Client: One proline stands out at this site, in a loop near the target's C-terminus. The target is an ABC transporter ATP-binding protein from Methylophilaceae, possibly just one domain, and I have an 88-residue minibinder for it.

Target sequence: MSETRQPVHRNLEGEQEYVAAISEVIEKAQRTLHIFDIDLSSAGYQSVQRYEALRDFMVRSRNSTLVFVLHDTAYFERYCPRLMNLLKLYSHRISVLQTQEQGRSANDPFLIADEMHYVHRFHADGTRSKVGWDDHAGASALDERFQQLLETAQPAVSATTLGL

Starting binder: SVESFTRRERAAALILYAQQAGALRASGGRGRSLDGLVERVVRSPRAGRLFIDAARRVARDPDFSPERRRAAEVLLELLLEERRRRAR

Predicted structure:
């Protein structure tokens, strides 16, 4: 039983703190990661370190799931080859979806782990963000936003066609 | 009834659909809602069987989380209802 059940959150300033906070939250994640971003061009997703962290997350539990919701998949596909390989290896537990319609107006990237840990960048072009730990209320609010993005989203990465 | 599924349940089913499409190397059904994706898949008897079997397997496996099993139950019921609709 975890001894740290009290919600903790901290305001962050600048890209370096944001990238570090994402790494910390991914490292703690056990079962679910929900990630909304514009295109993954920030936050170090092309790096070996980010790949290794997400790979370790997928290995931590055989039932873990990773979901990306992006406005644009081109950067991910072109500049994140390690993550693309991870997607192929774990295609039954990793999903990439693209926002549609009103969901495309969202401009505040966020990551949610295990419905209780999160990083929230208040504006994609801004410098301020927030990290939360054991904060079910904060994570639930972001998860509700994630569900709203999913209402019109569509699968974005597909390997083959069954003739559909 | 499929009309009573919540927004959260339908979002979880969409995620599971995307994962099953990836695992089965199927098209993601670009530009479609979950209902449109289900309709498209069931239109092909072979694809429909594969997706139904995959969803049933997840729904029945106690090694999956309750949330993932529930998503599979939702997706399975959507697929089965669409198959019944086509048979009418």
């Amino acid at each position: 039983m975890s001894e740290t059940r009290q919600p903790v959150h901290r305001n962050l300033e600048g890209e370096q703190e944001y990238v570090a906070a994402i790494s910390e939250v991914i490292e703690k994640a056990q079962r679910t990661l929900h990630i909304f971003d514009i295109d993954l061009s920030s936050a170090g997703y092309q790096s070996v370190q980010r790949y290794e962290a997400l790979r370790d997350f997928m290995v931590r539990s055989r039932n873990s799931t990773l979901v990306f919701v992006l406005h644009d998949t081109a950067y991910f596909e072109r500049y994140c080859p390690r993550l693309m390989n991870l997607l192929k290896l774990y295609s039954h537990r990793i999903s990439v979806l693209q926002t549609q319609e009103q969901g495309r107006s969202a401009n505040d990237p966020f990551l949610i782990a295990d419905e209780m840990h999160y990083v929230h960048r208040f504006h994609a072009d801004g410098t301020r963000s927030k990290v939360g730990w054991d904060d079910h209320a904060g994570a639930s609010a972001l998860d509700e936003r994630f569900q709203q993005l999913l209402e019109t989203a569509q699968p974005a990465v597909s390997a083959t066609t069954l003739g559909l | 009834s499929v009309e009573s599924f919540t927004r959260r349940e339908r979002a979880a089913a969409l995620i599971l659909y995307a994962q099953q499409a990836g695992a089965l190397r199927a098209s993601g059904g670009r530009g479609r809602s979950l209902d449109g994706l289900v309709e498209r898949v069931v239109r092909s008897p072979r694809a429909g069987r594969l997706f139904i079997d995959a969803a049933r397997r997840v729904a029945r496996d106690p090694d999956f989380s309750p949330e993932r099993r529930r998503a599979a139950e939702v997706l399975l019921e959507l697929l089965l209802e669409e198959r019944r609709r086509r048979a009418r």

Consultant: Everything I say about binding, both structures and outcomes, is computed rather than measured. That proline is the target's Pro155, covered by the binder's Tyr17, Ala18 and Leu37. The binder's first helix also lies across a hydrophobic patch formed by the target's Val67, Leu97 and Leu150, with its arginines reaching the target's Asp143, Glu144 and Glu151.

Client: The mutations are all in the binder, and each mutant is compared with the current lead, initially the starting design. What does p.Arg8His do in helix 1?

Consultant: The predicted effect is negative. Arg8 forms a salt bridge with the target's Asp143 and packs against its Gln147. Histidine, shorter and mostly uncharged, keeps only the packing, which may explain the decline. The binder's loop at residues 25 to 28 also loses contacts.

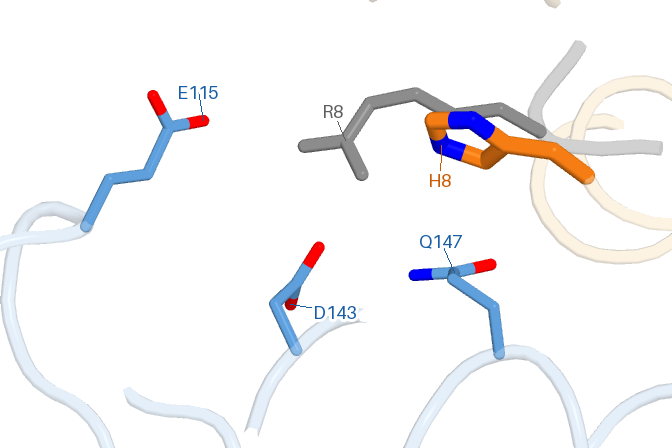
The p.Arg8His mutation near the target's Asp143 and Gln147, with the old side chain gray, the new one orange and target residues blue. Here and below, any dashes link polar atoms that lie close in one sampled model; some don't hold up in repeat predictions, and the text doesn't count them.

Client: And p.Ile15Met, further along that helix?

Consultant: It ranks far worse. Ile15 rests against the target's Val67 and Leu150, and its backbone hydrogen-bonds to the target's Ser95. With methionine, no reliable binding arrangement emerges. Both are hydrophobic, so I infer that this patch prefers a compact, branched shape to a long, flexible one.

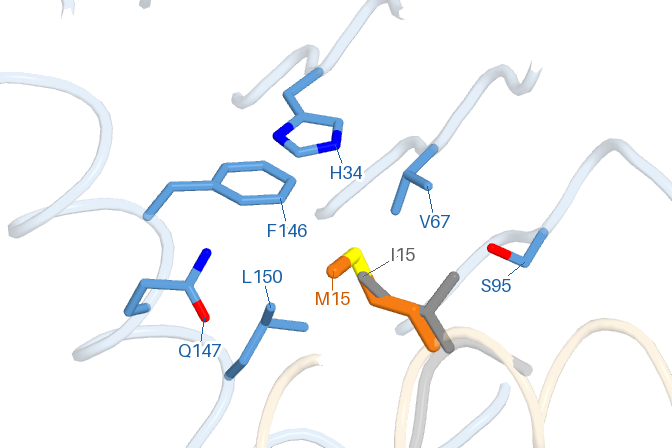
The p.Ile15Met mutation with the target's Val67, Ser95 and Leu150.

Client: What about p.Arg8Leu?

Consultant: That is predicted to be severely damaging. The mutant cannot be placed on the target with confidence, so I have no new contacts to describe. Leucine cannot replace the salt bridge to the target's Asp143, and it probably suits this acidic surface poorly.

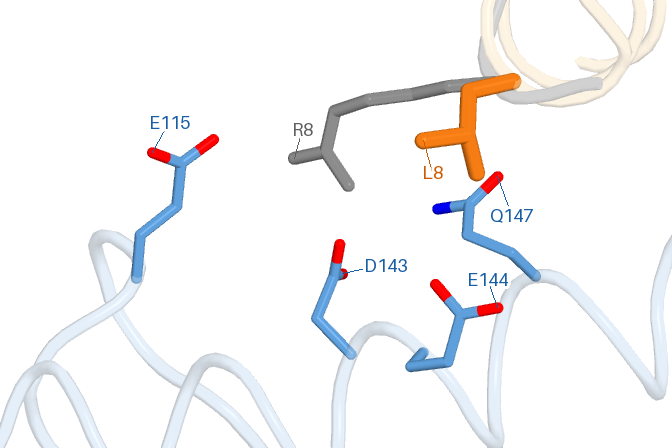
The p.Arg8Leu mutant laid onto the earlier design's pose, beside the target's Asp143, Glu144 and Gln147.

Client: How does p.Ala11Asn/p.Asp63Glu fare, in helix 1 and a later loop?

Consultant: Predicted affinity is much higher, and this becomes the current lead. Like alanine, Asn11 packs against the target's Leu150, but its amide adds hydrogen bonds to the side chain and backbone of the target's Gln147. Glu63 keeps a backbone hydrogen bond to the target's Asn63 while losing aspartate's salt bridge to the target's Arg62. The new bonds look helpful, but this pair alone cannot assign credit.

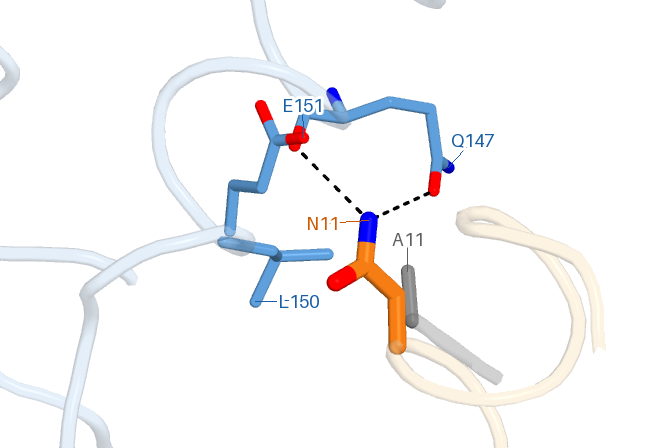
The p.Ala11Asn mutation with the target's Gln147, Leu150 and Glu151.

Client: What happens with p.Arg25Trp, in the loop after helix 1?

Consultant: It ranks worse. In the current lead, Arg25 leans on the target's Ala159 and shares a backbone hydrogen bond with its Thr161. Tryptophan keeps that bond and adds one to the target's Leu162, but loses the packing. The rigid ring may be awkward to accommodate.

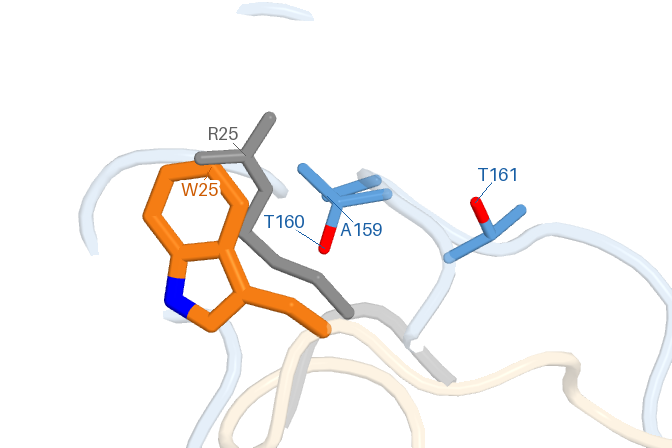
The p.Arg25Trp mutation with the target's Ala159, Thr160 and Thr161.

Client: Suppose p.Asn11Ala restores the original residue, with Glu63 left in place?

Consultant: That is expected to reduce affinity sharply. Alanine still touches the target's Leu150, but both hydrogen bonds to its Gln147 vanish, and contacts gained elsewhere do not compensate. This isolates Asn11 as important to the earlier gain, probably through those bonds.

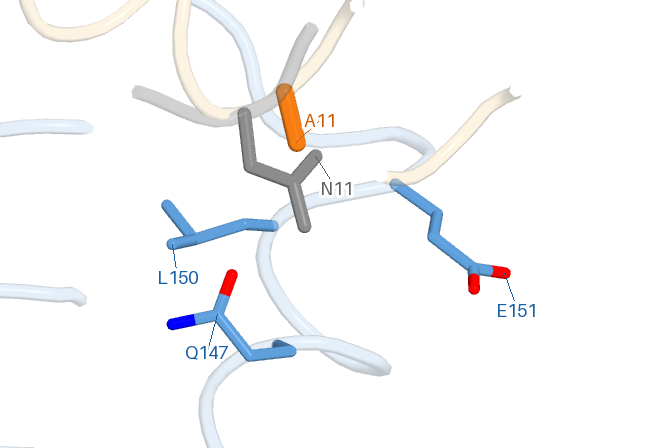
The p.Asn11Ala mutation with the target's Gln147, Leu150 and Glu151.

Client: And p.Leu24Tyr, at the end of helix 1?

Consultant: Predicted affinity is lower. Leu24 has no lasting contact with the target, and tyrosine merely grazes the target's Leu162. The contacts do not explain the drop.

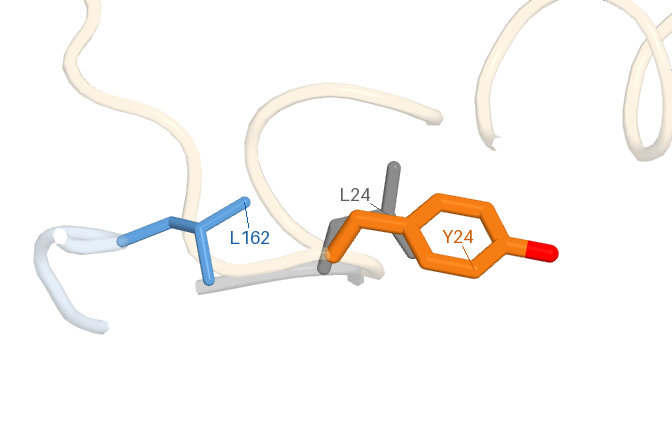
The p.Leu24Tyr mutation near the target's Leu162.

Client: What of the loop pair p.Ala26Gly/p.Ser27His?

Consultant: The pair is predicted to be tolerated, without a gain, so the current lead stays. Both original residues only brush the target's C-terminal tail. Gly26 still does, His27 makes no persistent contact, and the binder's Arg25 leaves the target's Ala159. These light contacts seem to contribute little.

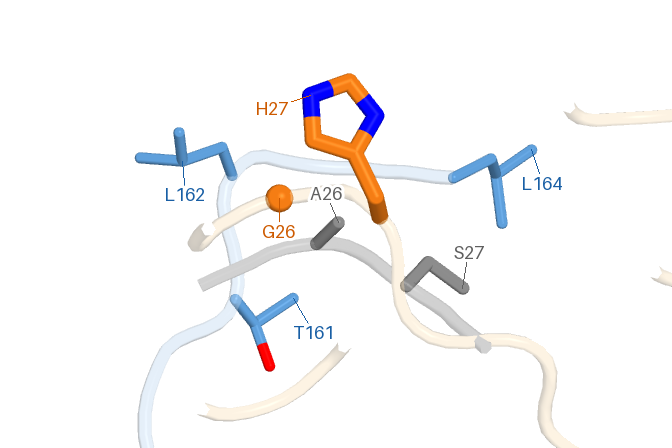
The p.Ala26Gly/p.Ser27His mutations near the target's Thr161, Leu162 and Leu164.

Client: How about p.Asp61Trp, in the loop before helix 4?

Consultant: The predicted effect is strongly negative. Neither residue keeps up contact with the target, yet the binder shifts position and its Gly31 loses a backbone hydrogen bond to the target's Gln154. The cause may be indirect, such as a large ring reshaping the loop.

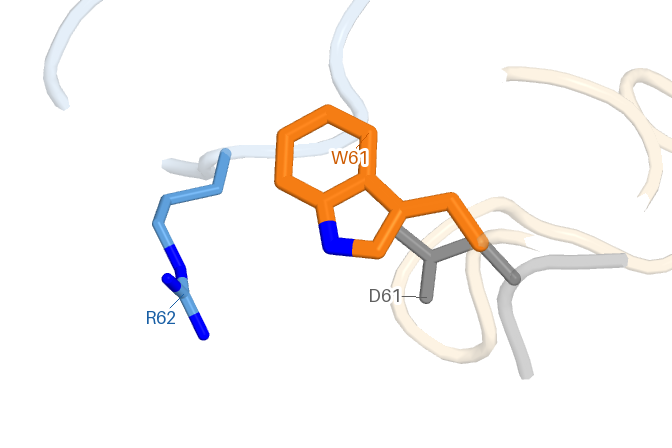
The p.Asp61Trp mutation near the target's Arg62.

Client: And p.Ala23Gly/p.Arg68Ile, in helices 1 and 4?

Consultant: This mutant ranks worse. Position 23 skims the target's Ser91 either way. Arg68 donates a hydrogen bond to the backbone of the target's His92, whereas isoleucine cannot and only grazes the target's Asn63 and Thr65. The binder's Arg25 also leaves the target's Ala159. The lost bond could matter, but glycine can loosen a helix, so either mutation may be responsible.

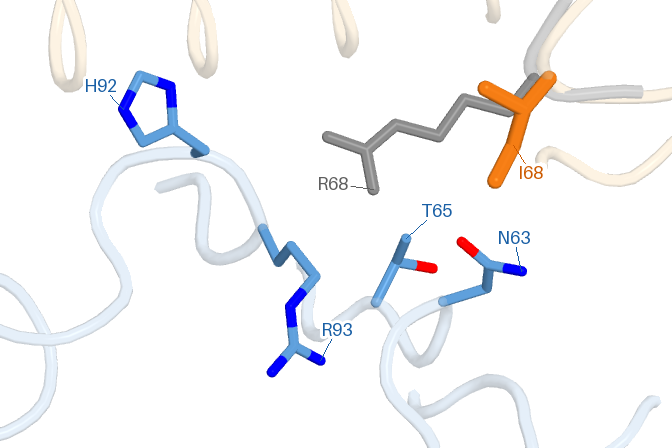
The p.Arg68Ile mutation with the target's Asn63, Thr65 and His92.

Client: What does p.Arg25Gly do?

Consultant: It is predicted to be advantageous and joins the current lead. Glycine gives up the packing on the target's Ala159 and the backbone bond to its Thr161, touching the tail only lightly. The binder's Arg7 regains a salt bridge to the target's Glu151. Since tryptophan does worse here, I suspect the loop benefits from flexibility or less bulk.

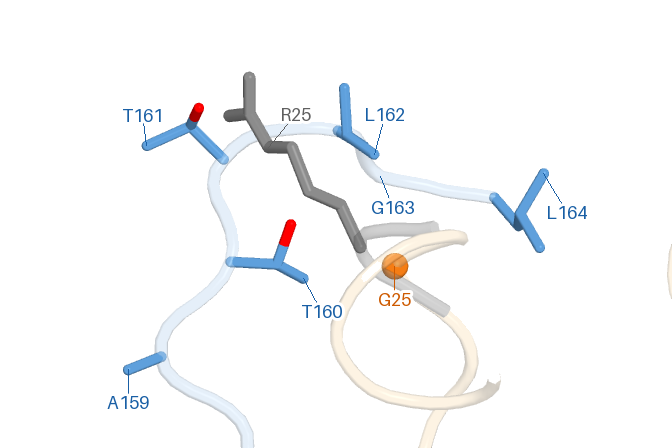
The p.Arg25Gly mutation with the target's tail from Ala159 to Leu164.

Client: What about p.Arg8Phe/p.Glu67Gln, in helices 1 and 4?

Consultant: Together they are expected to reduce affinity. Arg8 now pairs with both Asp143 and Glu144 on the target, while phenylalanine retains only the packing against the target's Gln147. Gln67 loses glutamate's faint contact with the target's Arg31. The two effects cannot be separated, though the result fits the other replacements of Arg8.

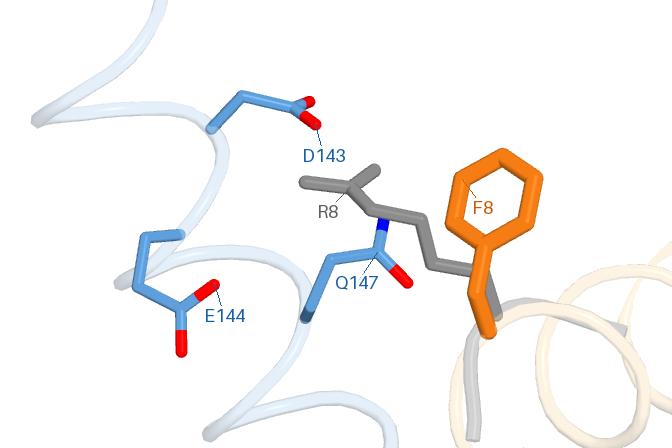
The p.Arg8Phe mutation with the target's Asp143, Glu144 and Gln147.

Client: And p.Leu37Tyr, in helix 2?

Consultant: It ranks about the same and is not kept. Both side chains pack against the target's Pro155, although the binder's Arg32 loses a backbone hydrogen bond to the target's Gln154. Either an aliphatic or an aromatic surface seems able to cover the proline.

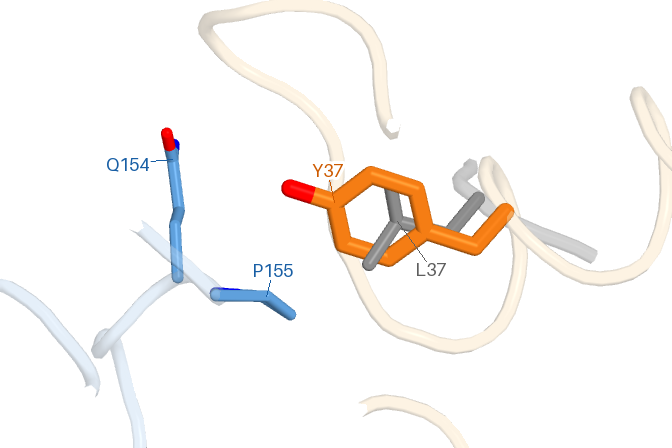
The p.Leu37Tyr mutation with the target's Gln154 and Pro155.

Client: What happens with p.Arg7Gln, in helix 1?

Consultant: Predicted affinity is essentially unchanged, and Arg7 stays. Glutamine loses the salt bridges to the target's Glu144 and Glu151 but still packs against the latter. Charge apparently matters less here than at position 8, perhaps because water competes for these partners.

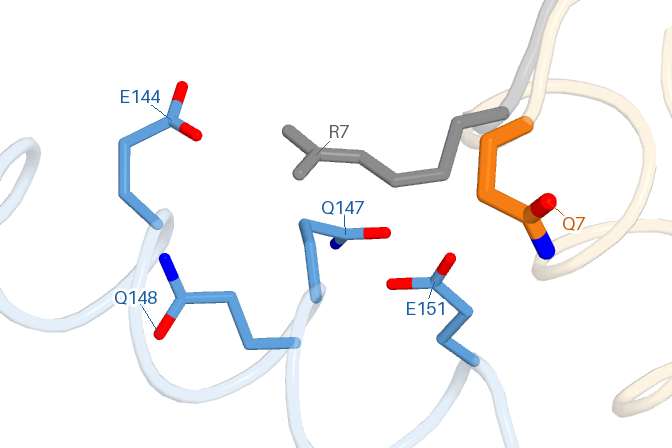
The p.Arg7Gln mutation with the target's Glu144, Gln147 and Glu151.

Client: And p.Arg30Asn, in the loop before helix 2?

Consultant: The predicted effect is neutral, so it is not adopted. Arg30 only brushes the target's Gln154, and asparagine makes no regular contact. There is probably little to lose.

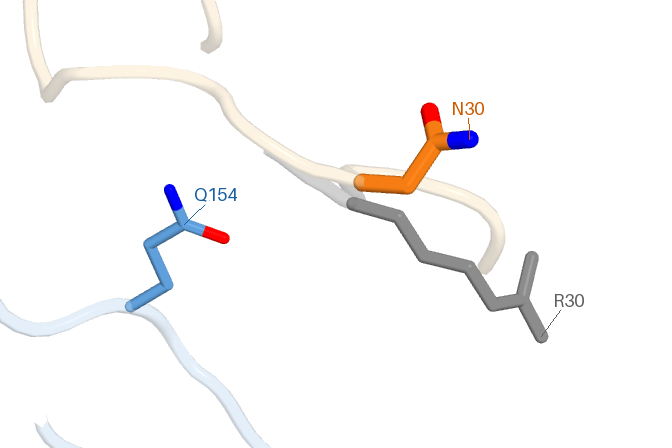
The p.Arg30Asn mutation near the target's Gln154.

Client: How does p.Gln19Leu/p.Leu24Arg fare, both in helix 1?

Consultant: It is predicted to be damaging. Gln19 packs against the target's His92 and Arg93 and hydrogen-bonds to its Ser95. Leucine spreads the packing to the target's Ile94 and Ser95 but cannot make that bond. Position 24 trades faint contacts with the target's Leu162 and Leu164 for one with its Thr161. Backbone bonds from the binder's Ile15 and Arg32 also go. The serine may prefer a polar partner, but neither mutation is isolated.

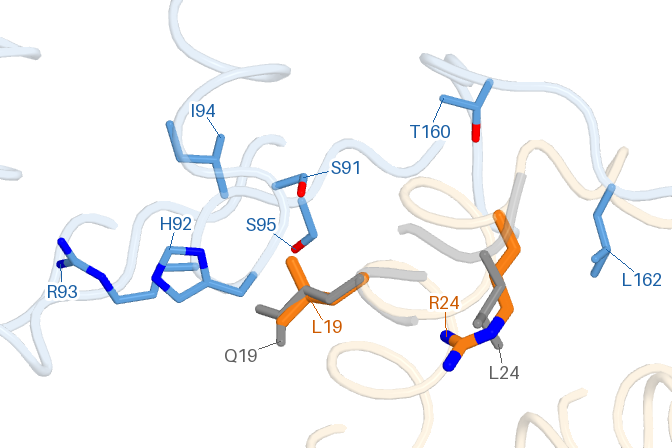
The p.Gln19Leu/p.Leu24Arg mutations with the target's His92, Arg93, Ile94, Ser95 and Leu162.

Client: What about p.Gly22Ile, late in helix 1?

Consultant: It is expected to enhance affinity and is carried forward. Glycine offers only a backbone hydrogen bond to the target's Thr160. Isoleucine instead nestles against the target's Ser158, Ala159 and Leu162. The binder's Arg7 gains packing on the target's Gln147, while Ile15 loses its backbone bond to the target's Ser95. The added hydrophobic contact plausibly outweighs the lost bonds.

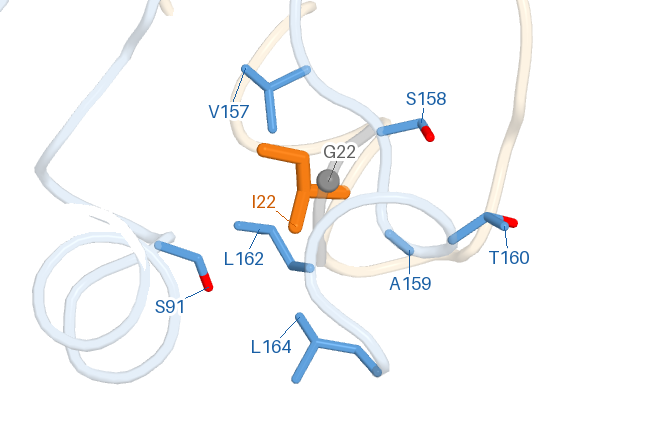
The p.Gly22Ile mutation with the target's Ser158, Ala159, Thr160 and Leu162.

Client: Which design is best overall?

Consultant: The one carrying p.Ala11Asn/p.Gly22Ile/p.Arg25Gly/p.Asp63Glu. It ranks far better than the start, with a confidently predicted interface, although Glu63 has no demonstrated benefit of its own.

Final binder: SVESFTRRERNAALILYAQQAIALGASGGRGRSLDGLVERVVRSPRAGRLFIDAARRVARDPEFSPERRRAAEVLLELLLEERRRRAR

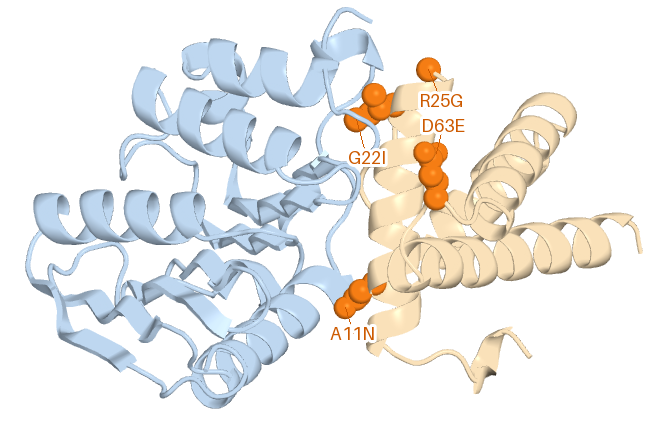
The whole final complex, with the target pale blue, the binder pale orange and side chains that differ from the start as orange spheres.

Client: So what does this target want from a binder?

Consultant: The predictions favor an interface carried mainly by helix 1. They favor arginine at binder position 8 for the target's Asp143 and Glu144, and asparagine at 11 to hydrogen-bond with its Gln147. Branched hydrophobic side chains suit position 15, against the target's Val67 and Leu150, and position 22, against its tail. A small, flexible residue suits 25.

The binder's Leu14, Tyr17, Ala18 and Leu37 cover the target's Pro155, with tyrosine also accepted at 37. Gln19 and Arg68 look worth keeping as hydrogen-bonding partners for the target's Ser95 and His92, though that evidence comes from paired mutations. Positions 7, 26, 27 and 30 tolerate the changes tried.

The predictions argue against removing the charge at 8, returning to alanine at 11, using methionine at 15, or placing large aromatic rings at 24, 25 or 61, even where the original residue makes little contact with the target.